# Designing an Antibody Fv Against a Streptosporangiaceae Lysozyme

The starting design was an antibody Fv modelled against a lysozyme from Streptosporangiaceae, possibly a single domain of that protein.

Target sequence: MIQGIDVSDWQGAIDWSAQAETDMEFAFARATEGDGVVDARFTENWAAMGRSGLVRGAYHVARPDGDPLTQARHFLDTVRLAPGDLAAVEFKRGDALPADRVAAFGRRWCAEVARRCGLRPLVWTHAHFAAEGHCEGLETYPLWITAPGHPMGRPAVPPPWHSWTIHQYAGSPIDLDFFAGTLAELLALGAPDKRAK

Starting design: VH: QVQLVQSGAEVKKPGSSVKVSCKASGYTKIYNYLHWVRQAPGQGLEWIGYIILGLDEKEYNQNFKDKATITADESTNTAYMELSSLRSEDTAFYFCARGRFTFDYWGQGTTVTVSS VL: DIQLTQSPSSLSASVGDRVTMSCKSSQSLYNSYDKVNLLAWYQQKPGKAPKLLIYWASHLDSGVPSRFSGSGSGTDFTLTISSLQPEDIATYYCHQDLDGITFGGGTKLEIK

Predicted complex (target, then binder):
Amino acid sequence: MIQGIDVSDWQGAIDWSAQAETDMEFAFARATEGDGVVDARFTENWAAMGRSGLVRGAYHVARPDGDPLTQARHFLDTVRLAPGDLAAVEFKRGDALPADRVAAFGRRWCAEVARRCGLRPLVWTHAHFAAEGHCEGLETYPLWITAPGHPMGRPAVPPPWHSWTIHQYAGSPIDLDFFAGTLAELLALGAPDKRAK
Amino acid sequence: QVQLVQSGAEVKKPGSSVKVSCKASGYTKIYNYLHWVRQAPGQGLEWIGYIILGLDEKEYNQNFKDKATITADESTNTAYMELSSLRSEDTAFYFCARGRFTFDYWGQGTTVTVSS
Amino acid sequence: DIQLTQSPSSLSASVGDRVTMSCKSSQSLYNSYDKVNLLAWYQQKPGKAPKLLIYWASHLDSGVPSRFSGSGSGTDFTLTISSLQPEDIATYYCHQDLDGITFGGGTKLEIK
Repeated sequence: MIQGIDVSDWQGAIDWSAQAETDMEFAFARATEGDGVVDARFTENWAAMGRSGLVRGAYHVARPDGDPLTQARHFLDTVRLAPGDLAAVEFKRGDALPADRVAAFGRRWCAEVARRCGLRPLVWTHAHFAAEGHCEGLETYPLWITAPGHPMGRPAVPPPWHSWTIHQYAGSPIDLDFFAGTLAELLALGAPDKRAK
Repeated sequence: QVQLVQSGAEVKKPGSSVKVSCKASGYTKIYNYLHWVRQAPGQGLEWIGYIILGLDEKEYNQNFKDKATITADESTNTAYMELSSLRSEDTAFYFCARGRFTFDYWGQGTTVTVSS
Repeated sequence: DIQLTQSPSSLSASVGDRVTMSCKSSQSLYNSYDKVNLLAWYQQKPGKAPKLLIYWASHLDSGVPSRFSGSGSGTDFTLTISSLQPEDIATYYCHQDLDGITFGGGTKLEIK
């Protein structure tokens, strides 16, 4: 059973030494939002997560009314991802755009991050947003579904996905996450493109 | 408490090889980076290379690329470093260390003595 | 490869003295992603593994006495002990993690 947490500056200071002593195996920290926001605690959280021995991830909060490549670059200018680190996008805002335009944003953001890092970012979303067509073409990226009203490990999987990778199953006072797989599979999400031999 | 526990001292003849182990003991998380560092008698610290546990991702100091081979056994939470074609200059303390950016856990060190 | 040059190679001072030692890098150690200089300082006593003192040029590791401080940026860095204590006898190494990993040659500190 592989569990983790996710945080932003809203949680305030986190005792990462204490988190490392629990059964938690991974953590995500908010890095950026839109084209210019940096989470006030990202540098502190990121460094402490790396020193704790948790598998660490960073996430970007998407603003689809802006340019996806500008936002991907802002994220990657803020976060140094190395082998074993994870990337994600929080993708729940339509910004009053048609669903196909929101989906196009998501595809472009994810493709740019994948191109630059060799990693497939996770897409964090909820079932209603995805079912409205906002996530077309994103099914090739791992799903991080938020469904706190469902039992751990049993979220509803919305189109266009057929399976989930991380279930955010509780949200207060801290977000709790459950990974669908083994520890080796979790680490593989952070492996850059295979180099044969 | 988490500790890095290394295998015991080794005495080897020139031309042979040696394999040093480094096992995490106690309650442990996945290690992202496990490094090997050597220190010849009376000398400074010299980084050899790292492996990321759980990934087959490695990097070596260019000076050790033909000398050292770093491996891991994830089922036992153990990293290994093999030194080949040993020479008297390979006589040193060998440390394993863990950390991203910095080395916050260190093994106790393993003495390798190469006697002619 | 990034080279680190420490000076002096050895240093002798009295208890209570302010002690400084230098680490110079062949290239800037500033990382624009983390907005920090990727330089650390370690203390090593004879027969023991090194102990981390300072990370990111100026951040004290947990449990390190406040008499230790790090400063500098880019290529020039300093470790300072504001009031030397007898237990500070050790060799001090700087370390960079910007491109590969290298250590400086060390500064051996002794009490007069």

The structures and binding effects described here come from computation, not from measurement. Binder residues are prefixed H: (heavy) or L: (light) and numbered sequentially along each chain, while target residues have no prefix.

CDR-H1 hydrogen-bonded to the target's loop backbone at T22 and M24 and, with CDR-H2, covered a nonpolar patch formed by P83, L183 and L187. CDR-H3 and the CDR-L2 region converged on the helix bearing A47, G50 and R51. CDR-L1 lay along D77 to R80. Each mutant was built from the running best and compared with it.

## The helix from T43 to R51 and its surroundings

L:D61E on the target: probable improvement. This CDR-L2 position formed a salt bridge with R51 both before and after the edit. Glutamate is one methylene longer and may have reached the arginine with less strain, although the contacts alone did not explain the gain. The edit was carried forward.

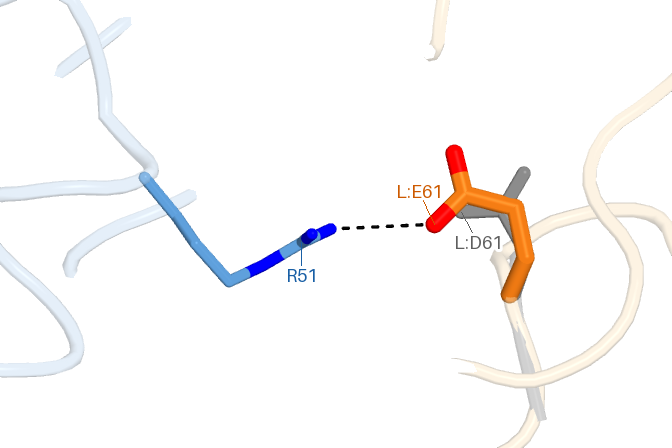
L:D61E beside target R51, with the old binder overlaid on the new pose, the old side chain gray, the new one orange and the target blue. Each close-up shows one of several predicted models, with close polar atoms joined by dashes; the discussion ignores those that don't recur across predictions.

The predicted binding outcome for L:K35L, relative to the running best, was a large loss. The CDR-L1 lysine had rested against T43, and the leucine mutant could not be placed reliably on the target. A long, flexible side chain with a charged tip may suit this spot better than a branched hydrocarbon. Lysine stayed.

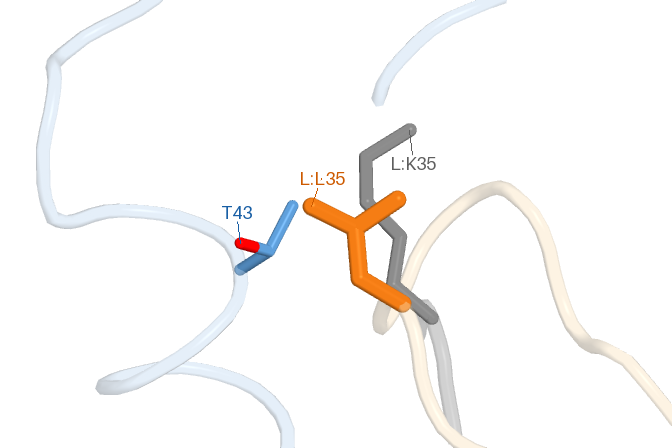
L:K35L and target T43.

The H:K29I/H:L55A/H:F101I/L:Y55V substitutions sharply reduced predicted affinity. H:K29 had hydrogen-bonded to the backbone of A20, T22 and M24, H:L55 had touched L187, H:F101 had covered G50 and R51, and L:Y55 had also leaned on R51. The mutant had no trustworthy pose. Removing a polar group and shrinking side chains across the interface probably cost too much, but no single edit could be blamed. None was kept.

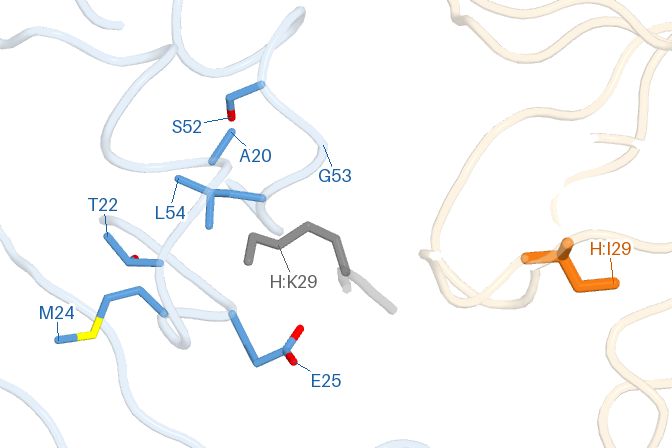
H:K29I, superimposed on the earlier design's pose, near target A20, T22, M24 and G53.

## R80 and the L187 patch

The binder bearing L:N31D outperformed the running best in the prediction. The CDR-L1 asparagine had made no lasting target contact, whereas aspartate formed a salt bridge with R80. Since the side chains are nearly the same size, the added charge was the likely cause. This mutant became the running best.

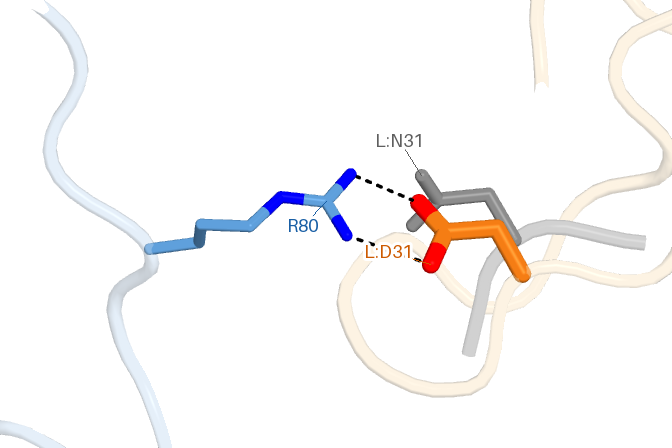
L:N31D and target R80.

H:G54D appeared to impair modelled binding severely. The CDR-H2 glycine had only grazed L187, and no dependable pose emerged with aspartate. A carboxylate beside a leucine would give up water without gaining a partner, which may explain the loss. The edit was dropped.

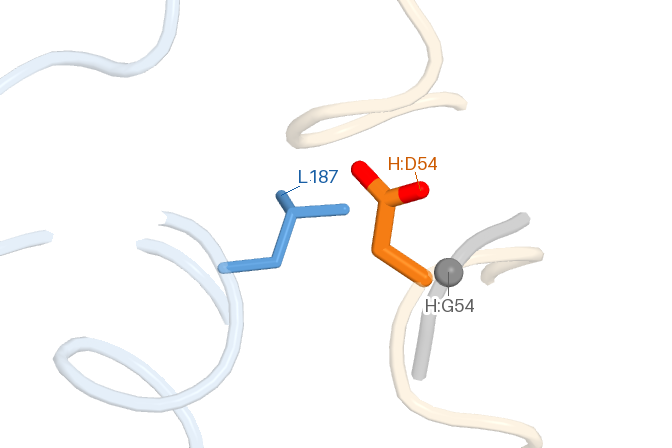
H:G54D beside target L187, overlaid on the earlier design's pose.

After L:Y33D, the binder was expected to bind more loosely. The tyrosine had spread across D77, T78, V79 and R80, while aspartate only brushed T43 and R80. Unlike L:D31, it formed no salt bridge, so an acid near an arginine was not enough. This position seemed to need a broad ring, and tyrosine was retained.

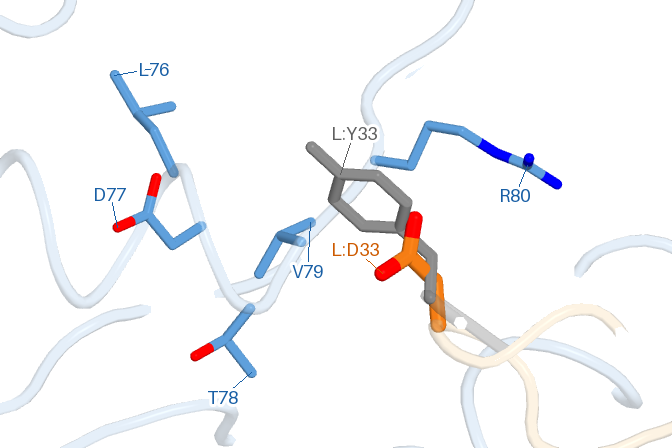
L:Y33D and the target stretch from L76 to R80.

## CDR-H1 and CDR-L1

H:I30P/H:Y31I on the target: probable large improvement. H:I30 had touched L183 and L187, whereas proline met E25, V55 and L183. H:Y31 had contacted V55, G84 and L187 and hydrogen-bonded to the P83 backbone. Isoleucine instead sat against G53 and V55, and its own backbone hydrogen-bonded to that of G53.

Although H:I52 lost contact with P83, a stiffer CDR-H1 with less bulk may have fitted more closely against the target's main chain. The pair was carried forward with the credit shared.

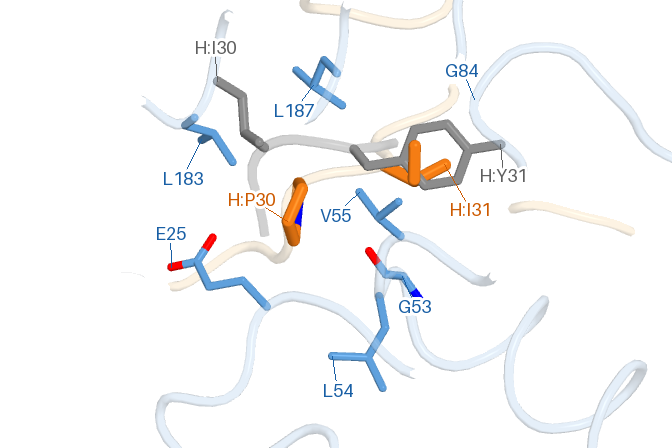
H:I30P/H:Y31I among target E25, G53, V55, G84, L183 and L187.

For L:Y33F/L:D34L, the computed binding outcome against the running best was a gain. Phenylalanine preserved the ring's contacts with T78, V79 and R80, suggesting that the hydroxyl was dispensable. Leucine remained against A47 but gave up the aspartate's salt bridge with R80. A nonpolar neighbor may suit A47, and L:D31 was still available to pair with the arginine. Both edits were kept, their separate effects unknown.

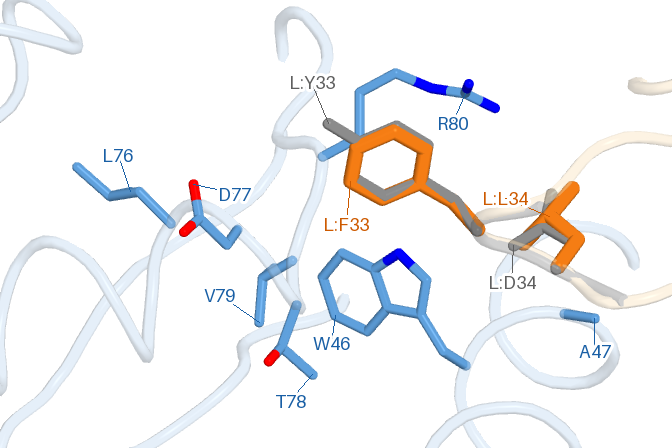
L:Y33F/L:D34L with target W46, A47 and L76 to R80.

The H:P30T substitution lowered predicted affinity. Threonine maintained contact with V55 and L183, reached L187 and hydrogen-bonded to the E25 backbone, but neighboring H:I31 no longer nestled against G53. The new hydrogen bond apparently did not make up for the loop shape that proline had imposed. Proline stayed.

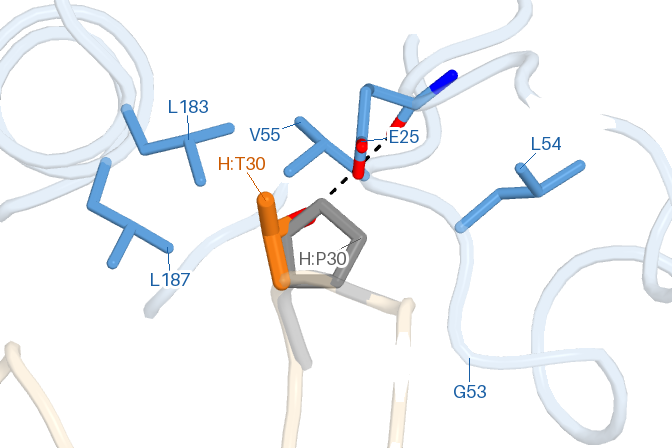
H:P30T near target E25, G53, V55, L183 and L187.

The binder bearing H:K29P/H:E57I was predicted to perform like the running best. Proline still touched G53 but lacked the lysine's hydrogen bonds to T22 and M24, and isoleucine met P83 as glutamate had. H:P30 shifted from V55 and L183 to L54, H:Y27 gained a hydrogen bond to the A20 backbone, and H:D104 paired with R51. These changes may have cancelled out. The pair was not adopted.

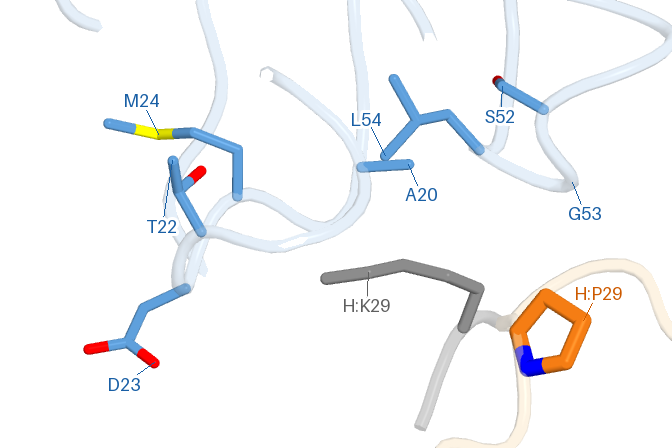
H:K29P near target A20, T22, M24 and G53.

H:P30L/L:F33Y appeared to weaken computed binding. Leucine lost proline's contact with E25 but touched V55, L183 and L186 and made a backbone hydrogen bond with G53. Tyrosine kept T78 and R80 but lost V79. The result was consistent with a preference for proline at H:30, though either edit could have been responsible. Both were discarded.

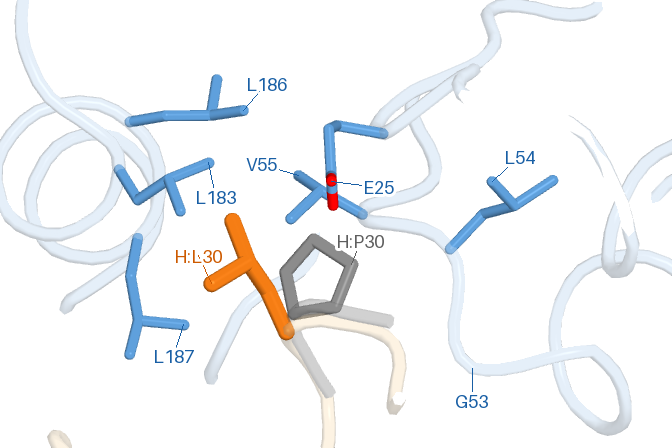
H:P30L near target E25, G53, V55, L183 and L186.

## CDR-H2, CDR-H3 and their neighbors

After H:G54V/H:E57I/H:F101Y/L:V36I, the binder was predicted to bind more tightly. H:V54 reached L183 and L187, which glycine had scarcely approached, suggesting that the earlier aspartate's problem was charge more than size. H:I57 added D193 to the P83 contact. H:Y101 moved from G50 and R51 to A47 and G50, and its hydroxyl offered a way to make the new hydrogen bond with R56. L:I36 made a faint new contact with A47.

Elsewhere, H:D104 gained a salt bridge with R51 and H:R100 lost one with D85. All four edits were carried forward, and none could be credited alone.

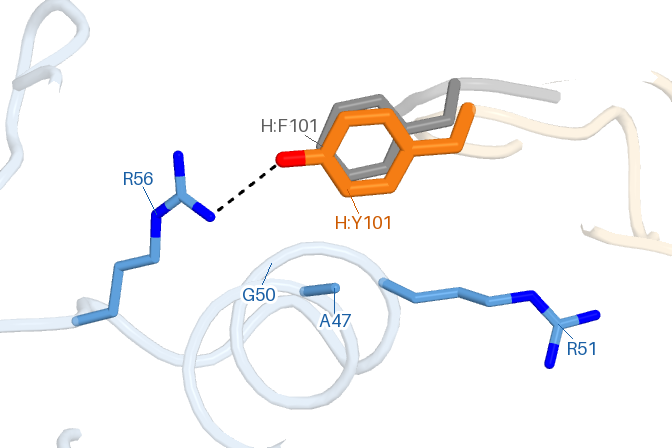
H:F101Y with target A47, G50, R51 and R56.

H:K29L/H:L55T/H:E59K/L:L34D on the target: probable large impairment. H:L29 touched G53 but lost the hydrogen bonds to T22 and M24. H:T55 had only a marginal hold on L187, and H:K59 lacked the glutamate's slight contact with R195. L:D34 restored a salt bridge with R80, while the one between H:D104 and R51 disappeared. Because H:K29P had been tolerated alongside H:E57I, losing the lysine was not a certain explanation. The whole set was dropped.

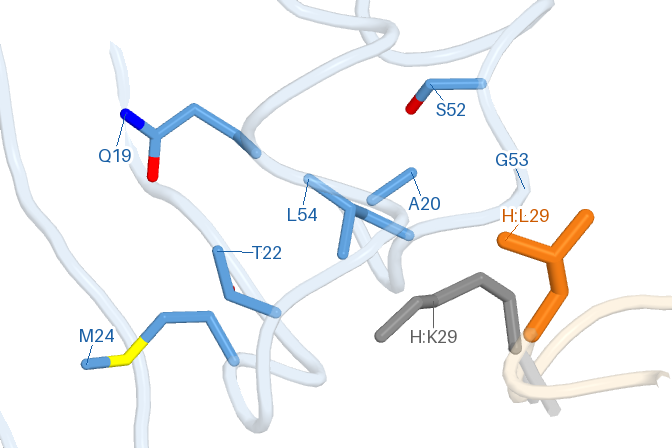
H:K29L near target A20, T22, M24 and G53.

The predicted binding outcome for H:T102A, against the running best, was a wash. Alanine lost the threonine's hydrogen bond to R51 and made no stable contact, while L:W56 picked up A48. With L:E61 and H:D104 already paired to R51, that hydrogen bond may have added little. Threonine was retained.

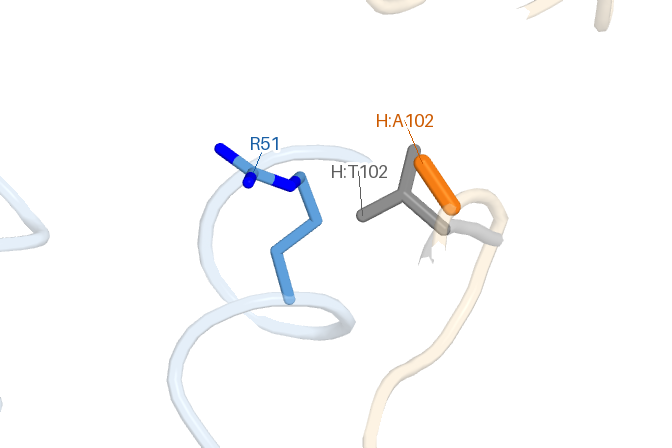
H:T102A and target R51.

## What this target wants from a binder

The best design overall was the one produced by H:G54V/H:E57I/H:F101Y/L:V36I, which also carried H:I30P/H:Y31I and L:N31D/L:Y33F/L:D34L/L:D61E. It had a confidently modelled interface and far better predicted binding than the start.

Final design: VH: QVQLVQSGAEVKKPGSSVKVSCKASGYTKPINYLHWVRQAPGQGLEWIGYIILVLDIKEYNQNFKDKATITADESTNTAYMELSSLRSEDTAFYFCARGRYTFDYWGQGTTVTVSS VL: DIQLTQSPSSLSASVGDRVTMSCKSSQSLYDSFLKINLLAWYQQKPGKAPKLLIYWASHLESGVPSRFSGSGSGTDFTLTISSLQPEDIATYYCHQDLDGITFGGGTKLEIK

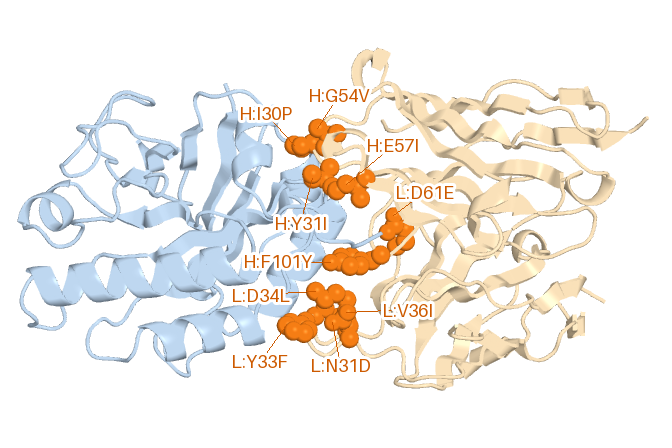
The whole final complex, with the target pale blue, the binder pale orange and side chains that differ from the start as orange spheres.

The predictions favored well-placed acids facing the target's arginines: glutamate at L:61 for R51, accompanied by H:D104, and aspartate at L:31 for R80. They also favored an aromatic ring at L:33 over T78 to R80, lysine at L:35 beside T43, and proline at H:30, paired with isoleucine at H:31, against G53 and V55.

Evidence from combined edits supported nonpolar side chains at H:54 and H:55 for L183 and L187, leucine at L:34 for A47, and tyrosine at H:101 for R56. H:K29 supplied hydrogen bonds to the target backbone but was not shown to be essential, and H:102 tolerated alanine.

The predictions argued against aspartate at H:54 or L:33, leucine at L:35, and replacing H:P30. A new hydrogen bond or salt bridge did not guarantee a modelled gain when the surrounding fit also changed.